# Tuning a minibinder against PilZ

The target was the pilus assembly protein PilZ from Burkholderiaceae.

Target sequence: MDAPSRATTVAPSADEALPIGEPLPWRVVDEDGSLLLRAGTILCREAQRNFLLSHFHPRRGDAAGFQQNSRSAETNPVTLEDMHLSIGALLGMRTQIGMGRAMHASRVIGFSPSHKLFVTPPMVDGQHLMPMPGENVEIVAVTTQAVFWFVCTVEAICTHPFDYLVLSAPGNIRQLRERKAVRVRTHLAVRHGIDLTGHALDGMGVGCDLSVFGMSLATTAPIGRIGERVRVALQLTTRTVDAEFTAVAVIRNVQTGTNPAALCTHGLEFEGLSSEQELALKAFVFDKQDAISYWAAHAA

Starting binder sequence: DKKIRKMIAKLMNELFDLIKDADRMDYNALMRLKRKVKKGMEKVPDDDTESKEILQWMLRILNALIRYVQN

Predicted starting complex, target first:
């Protein structure tokens, strides 16, 4: 039994919640809280509504239009083992105390089962700088996977049989991974059409992925031939972006499903984006890459 | 020899300060530091492999940061 609205009057049907030819009275979100359509959007055809009901789980969103429920799906903290530091790898090390606040080179000697890090002391003017036990040290490392920075506490200073430091397990490891032209997986409601006269977008599809250069669009039937232009409209909503993205795209490929129920997928390349459209798209892709970039949060 | 170690220490400090200050970490600042490190590499004698390794390590970090800010 759904909410109390059914207890007093006939609950609005899907037809009443998604009117045809009239502005939507509220924002429409998917089951996971993702914005599908903004308030005021006009669905021109019943086929658009039917597609939404078939391929999404449309729900009434908050009347305020503020999107807060989007969260990173993966928030697992990076561990020492995740960095894949090699024995002998260079580290940049900076002590917090006194004139030793400059960064100096050190090397990984080894690891303990409890994730403690064994390192050479930083080298200053040909001599080992020995920090104090209990002192925090800042460390920068680079691997084939990323740049890392973190803080350790000096747990021991050892001078026999040679100089080395025992450092605590790293706390709050921050990382920066190389970014490529990334496609993010999406499940967005996309209105589409061929604008011969500037009329409304009367088609509907699923945006299956998105990059700064294009997207994948799935529809019930092919929407055009390779080389033809289509217009698309979709909602780009994250913590930093809340905009309707409308663009012209060129169809670069079409793949028909192997069974009659499968959707046709289209590779679309955006054409002629404005600077505002590019910025919105970049911000959306950046935010949907999710926990991959921590750089700005660490600077605080 | 002592001059080379001083140069490397200065470059490492510039790199770390840039990493720690997100407001100053932009493409132009990263490229300026990269050029300084490359010029520093030219000053290192061929037989000073440790200094070259440290400078190459800094270039790897800078290249990663440059790609980050471009994306």

All structures and binding effects here were computed rather than measured, and may be mistaken.

## Target Glu178 and the patch around Arg94

The first variant carried p.Arg67Ile: a worse binder, by prediction. In the starting design, Arg67 on the binder's helix 3 lay against target Glu178 and formed a salt bridge with it. Isoleucine has no charge to offer an acidic partner, which may explain the loss, although the variant could not be placed reliably on the target. The starting design remained the baseline, the best design so far and the parent of the next variant.

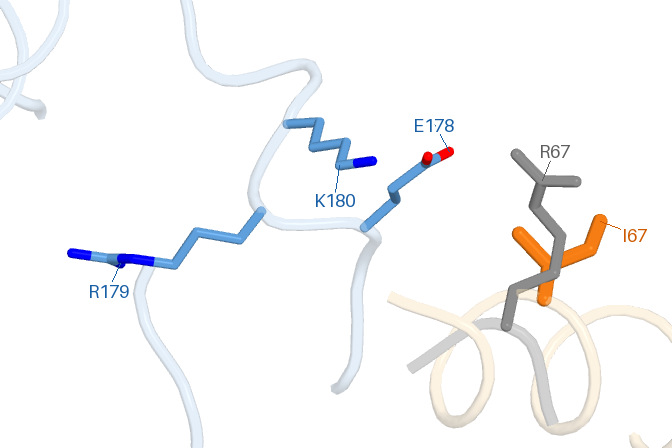
Binder p.Arg67Ile near target Glu178, Arg179 and Lys180, with the old side chain in gray, the new one in orange and target residues in blue. In every panel, a dashed line is a polar contact in that particular model; some don't hold up in repeat predictions, and the text doesn't count them.

Next came p.Phe16Arg; relative to the baseline, predicted binding deteriorated sharply. Phe16, on binder helix 1, had rested against target Arg94, Met103, Glu138 and Val140. No dependable bound structure emerged for the mutant. A plausible reading is that arginine removed a ring suited to this partly nonpolar surface while bringing a positive charge close to target Arg94. The mutation was dropped.

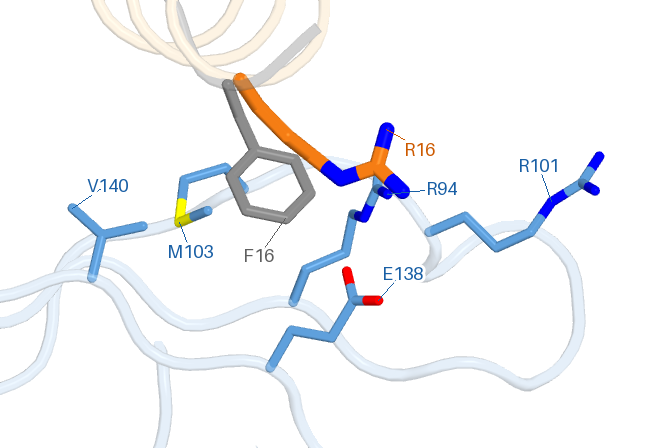
Binder p.Phe16Arg, laid onto the earlier design's pose, with target Arg94, Met103, Glu138 and Val140.

Taken as a whole, the variant combining p.Phe16Met, p.Ile54Leu, p.Arg60Lys and p.Ala64Glu was expected to bind less tightly than the baseline. Besides removing the ring at position 16, it altered helix 3, where Ile54 had touched target Leu90 and Ala105, Arg60 had met target Val142, and Ala64 had just reached target Val147 and Leu176. Its own placement was uncertain. Losing the ring or putting a charge beside nonpolar residues could each have hurt, but the effects could not be separated, and none of the mutations was kept.

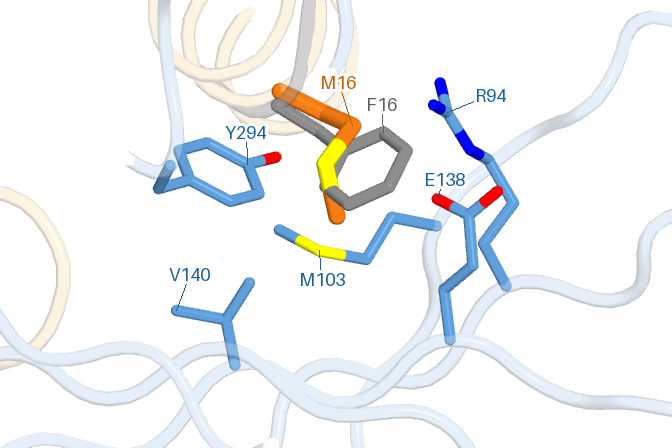
Binder p.Phe16Met with target Arg94, Met103, Glu138 and Val140.

## Around target Val147 and Glu138

Compared with the baseline, p.Ala64Ile in the binder produced much tighter predicted binding. Alanine's methyl group had only grazed target Val147 and Leu176, whereas isoleucine extended from helix 3 to settle against target Gln145, Ala146 and Val147. The larger hydrocarbon side chain probably filled space that alanine had left open. A small residue that almost reaches a nonpolar surface is often worth enlarging. This variant became the baseline.

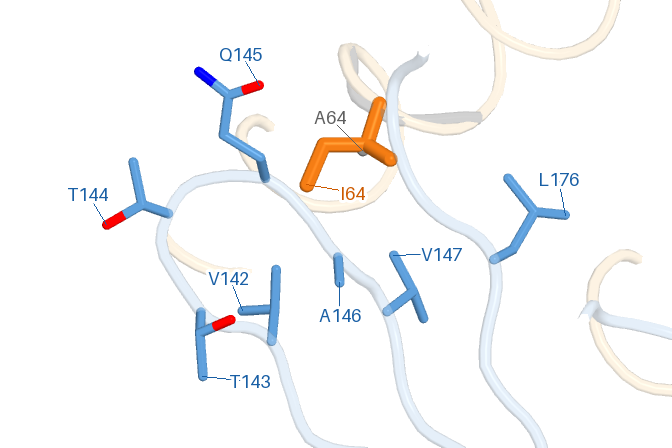
Binder p.Ala64Ile beside the target stretch from Val142 to Val147, and Leu176.

The mutant with p.Ile19Met, p.Asp23Met, p.Glu53Tyr and p.Leu65Val looked like a large step backward in the predictions. In the baseline, binder Ile19 sat against target Val140 and binder Leu65 against target Leu176. Binder Glu53 touched target Leu90 and paired with target Arg107, while the loop residue Asp23 had no lasting partner. The variant thus changed nonpolar side chains on helices 1 and 3 and removed the acid of a salt bridge. Without a trustworthy model of its complex, the cause stayed unresolved, and the set was discarded.

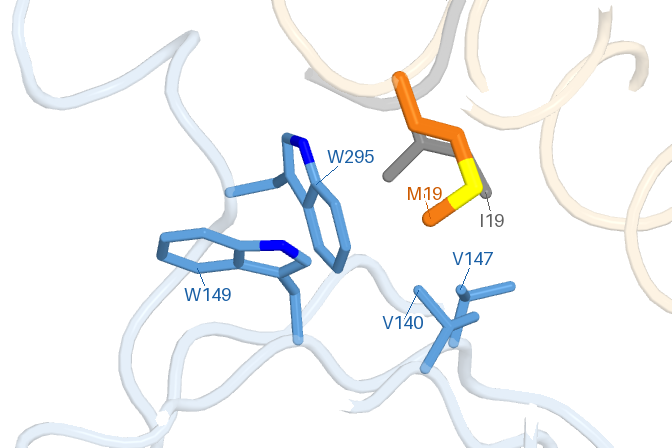
Binder p.Ile19Met, laid onto the earlier design's pose, with target Val140, Val147, Trp149 and Trp295.

With p.Phe16Tyr in place, the target was predicted to be engaged better than by the baseline. The ring still lay against target Arg94, Met103 and Glu138, and the residue now formed a hydrogen bond to Glu138, though it no longer contacted target Val140 or Trp149. Elsewhere, binder Trp57 gained contact with target Met103, and binder Glu53 lost contact with target Leu90. Tyrosine probably suited this mixed surface because it kept a broad aromatic face while offering a hydroxyl to the carboxylate. Tyr16 joined Ile64 in the baseline.

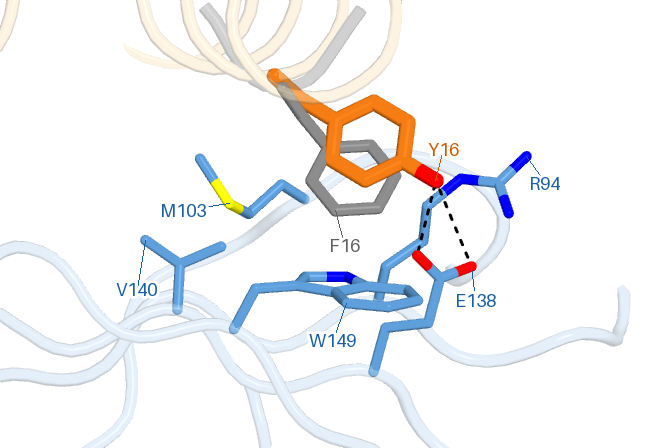
Binder p.Phe16Tyr with target Arg94, Met103, Glu138, Val140 and Trp149.

The same position then received p.Tyr16His: a worse binder, as modelled. Histidine preserved the hydrogen bond to target Glu138 and the contacts with target Arg94 and Met103, but it no longer packed against Glu138. This suggested that the hydrogen bond was not sufficient, and that the larger, less polar ring of tyrosine also mattered. Tyr16 stayed.

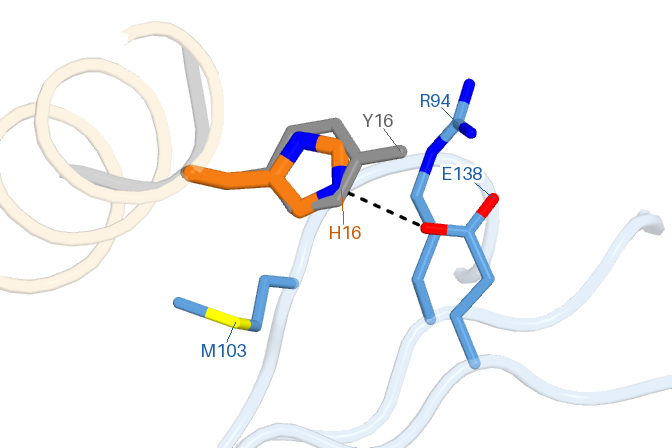
Binder p.Tyr16His with target Arg94, Met103 and Glu138.

## Binder helix 3 and the loop after helix 1

Then came p.Glu53Ser; relative to the baseline, computed binding persisted essentially unchanged. The salt bridge from this helix 3 position to target Arg107 disappeared, and the short serine only brushed target Leu90 and Arg107. Binder Arg5 also lost its contact with target Asp125. Salt bridges near solvent can contribute little, because water already stabilizes the separate charges, and that may have applied here. The baseline kept Glu53.

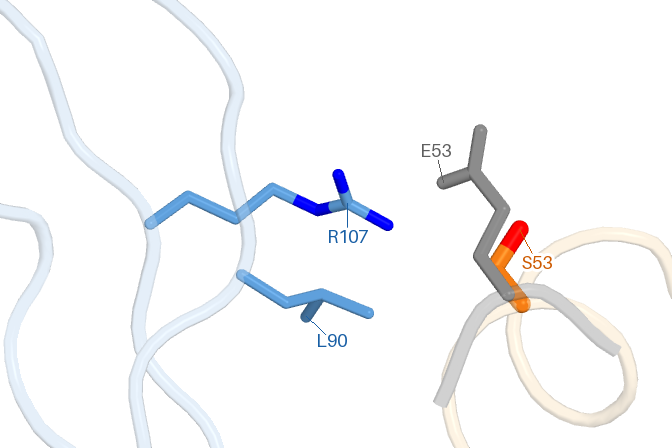
Binder p.Glu53Ser with target Leu90 and Arg107.

Taken together, p.Ala22Pro, p.Met25Arg, p.Ile61Ala and p.Arg67Lys gave a variant expected to bind more tightly than the baseline. In the binder's loop, Pro22 made no steady contact, like the alanine before it, while Arg25 leaned on target Leu176, which methionine had scarcely reached. On helix 3, Ala61 kept isoleucine's contact with target Val142 but gave up Val147, and Lys67 preserved both the packing and the salt bridge with target Glu178.

The binder also shifted on the target, bringing its Ile19 against target Val147. A smaller residue at 61 may have let the helices settle differently, and proline may have stiffened the loop, but no mutation was tested alone. All four entered the baseline.

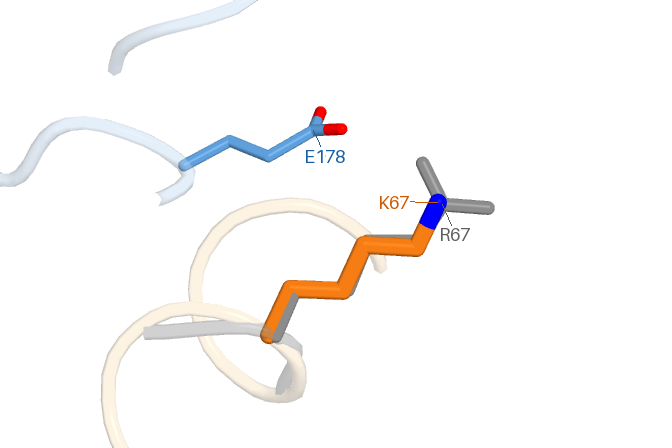
Binder p.Arg67Lys with target Glu178, the old binder laid onto the new pose.

Combining p.Ile54Val, p.Trp57Lys, p.Ala61Gly and p.Tyr68Glu in the binder produced far looser predicted binding than the baseline. Trp57 had spread across target Leu90, Leu91, Gly92, Met103, Val140 and Val142 and formed a hydrogen bond to the Leu90 backbone. Lysine retained only the packing against Leu90. Further losses ran along helix 3: Val54 fell short of target Ala105, Gly61 hardly met target Val142 and Val147, and Glu68 contacted target Arg177 where tyrosine had covered Leu176.

The binder moved as well. Its Tyr16 and Arg60 reached target Val140 and Val142, respectively, but its Leu15 left target Met103, its Lys67 lost the salt bridge, and its Lys20 approached the like charge of target Arg94. Removing tryptophan was a likely contributor, though glycine can also destabilize a helix and the blame could not be divided. The baseline stood.

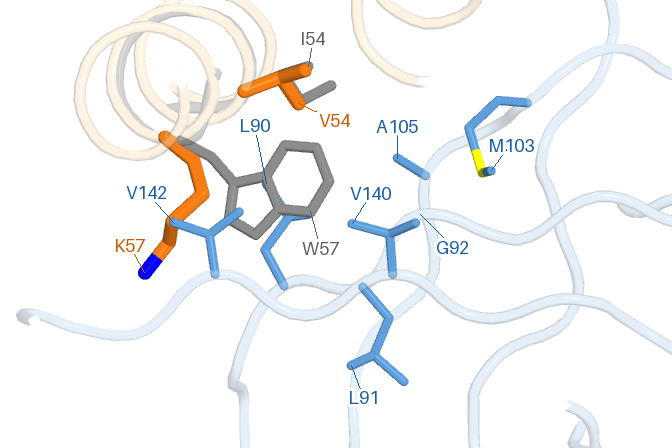
Binder p.Trp57Lys and p.Ile54Val with target Leu90, Leu91, Gly92, Met103, Ala105, Val140 and Val142.

The p.Asp23Glu mutant looked like a wash in the predictions. Neither acid made a persistent contact with the target from this binder loop, so lengthening the side chain while keeping its charge presumably changed little at the interface. Asp23 was retained.

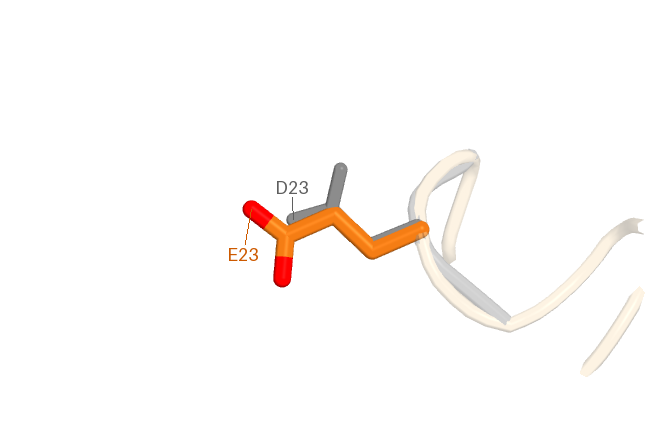
Binder p.Asp23Glu, the old binder laid onto the new pose, with no target residue near enough to draw.

With p.Arg5Leu, p.Ala61Val, p.Ile64Asn and p.Asn71Gln in place, modelled engagement of the target was far worse than with the baseline. Near the binder's ends, Arg5 had only skimmed target Asp125 and Gly126, and Asn71 target Arg179 and Phe213. Binder Ala61 had sat against target Val142, and binder Ile64 against target Gln145, Ala146, Val147 and Glu178. The variant had no convincing bound arrangement. Given the earlier gain from isoleucine at 64, a polar asparagine there was a natural suspect, but the other mutations could have contributed. None was carried forward.

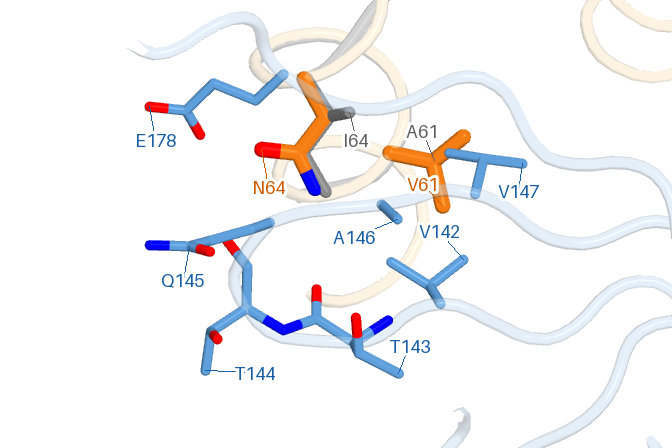
Binder p.Ile64Asn and p.Ala61Val, laid onto the earlier design's pose, with target Val142 through Val147 and Glu178.

## Beside target Met103, Leu90 and Trp149

On binder helix 1 came p.Leu15Tyr: a much worse binder, by prediction. Tyrosine contacted target Met103, as leucine had, but the binder changed position, separating its Trp57 from target Met103 and its Arg25 from target Leu176. The bulkier ring may have fitted only by displacing its neighbors. A mutation can keep its own contact and still disrupt others some distance away. Leu15 remained.

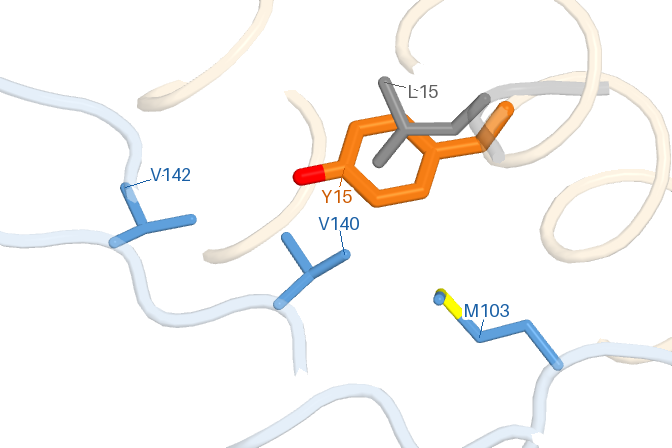
Binder p.Leu15Tyr with target Met103, Val140 and Val142, the old binder laid onto the new pose.

Taken alone, the p.Ile54Gln variant was expected to bind about as tightly as the baseline. Glutamine lay against target Leu90 and Ala105 just as isoleucine had. Its methylene groups could plausibly supply that contact while its amide stayed in water, so this helix 3 position did not seem to require a fully nonpolar residue. With no gain to keep, Ile54 stayed.

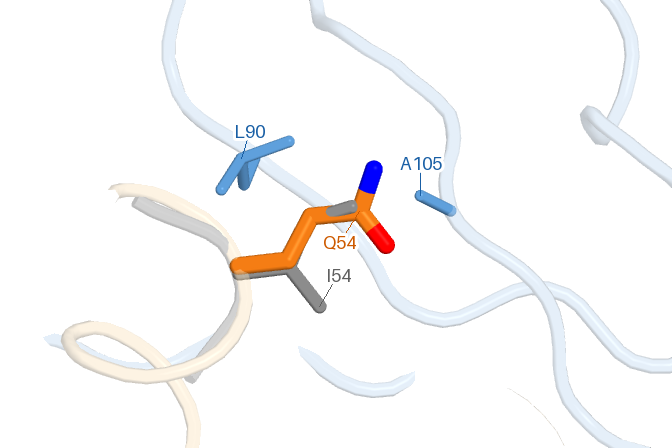
Binder p.Ile54Gln with target Leu90 and Ala105.

Compared with the baseline, p.Arg5Pro, p.Lys20Tyr, p.Asn28Asp and p.Lys39Arg together produced roughly equivalent predicted binding. On helix 1, Tyr20 kept lysine's contact with target Trp149 and exchanged the salt bridge to target Glu138 for a backbone hydrogen bond with target Arg174. Binder Pro5 lost arginine's faint contacts with target Asp125 and Gly126, and binder Leu15 came away from target Met103. Positions 28 and 39, on binder helix 2, had no stable target contact before or after. Gains and losses may have cancelled, or each may have been small. The set was not adopted.

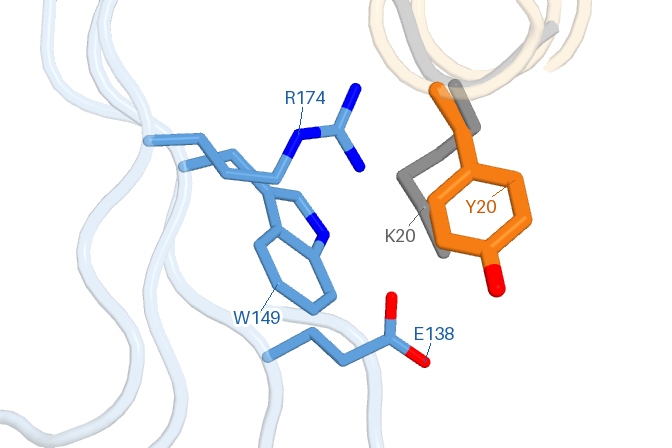
Binder p.Lys20Tyr with target Glu138, Trp149 and Arg174.

## The whole interface

The best design overall carried p.Phe16Tyr, p.Ala22Pro, p.Met25Arg, p.Ile61Ala, p.Ala64Ile and p.Arg67Lys. It was predicted to bind far better than the starting design, and its interface was modelled with confidence.

Final binder sequence: DKKIRKMIAKLMNELYDLIKDPDRRDYNALMRLKRKVKKGMEKVPDDDTESKEILQWMLRALNILIKYVQN

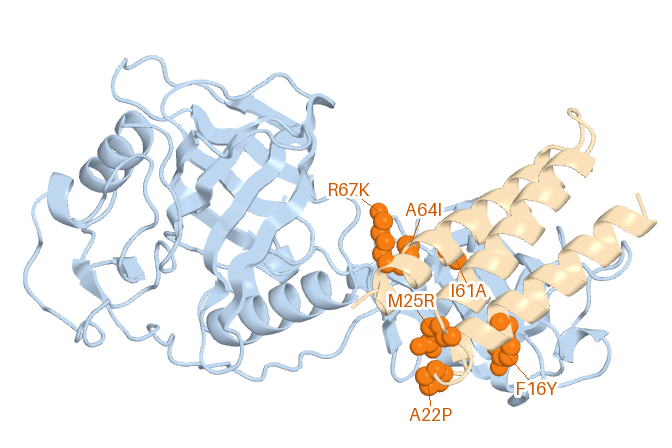
The final complex, with the target in pale blue, the binder in pale orange and side chains that differ from the start as orange spheres.

The clearest preferences came from single mutations. The predictions favored a substantial nonpolar side chain, isoleucine, at binder position 64, against target Gln145, Ala146 and Val147. At binder position 16 they favored tyrosine, a large ring able to cover target Arg94 and Met103 and hydrogen bond to Glu138. Beside it, at position 15, leucine was strongly preferred to tyrosine.

Other preferences rested on contacts and grouped mutations, and were less certain. Binder Trp57 appeared to anchor helix 3 on the target strands around Leu90. Binder Met12, Ile19, Leu65 and Tyr68 supplied further packing across target Met103, Val140, Val147 and Leu176. A small Ala61 was favored in company with Pro22, Arg25 and Lys67. Position 67 seemed to need a positive charge facing target Glu178, since isoleucine alone there fared worse. Binder positions 23, 53 and 54 each tolerated the single mutation tried.

The predictions argued against arginine or histidine at 16 and a bulky ring at 15. They also disfavored combinations that put a polar residue at 64 or stripped the aromatic side chains from helix 3. Overall, they favored close-fitting nonpolar and aromatic contacts along the PilZ strands, with polar partners for target Glu138 and Glu178.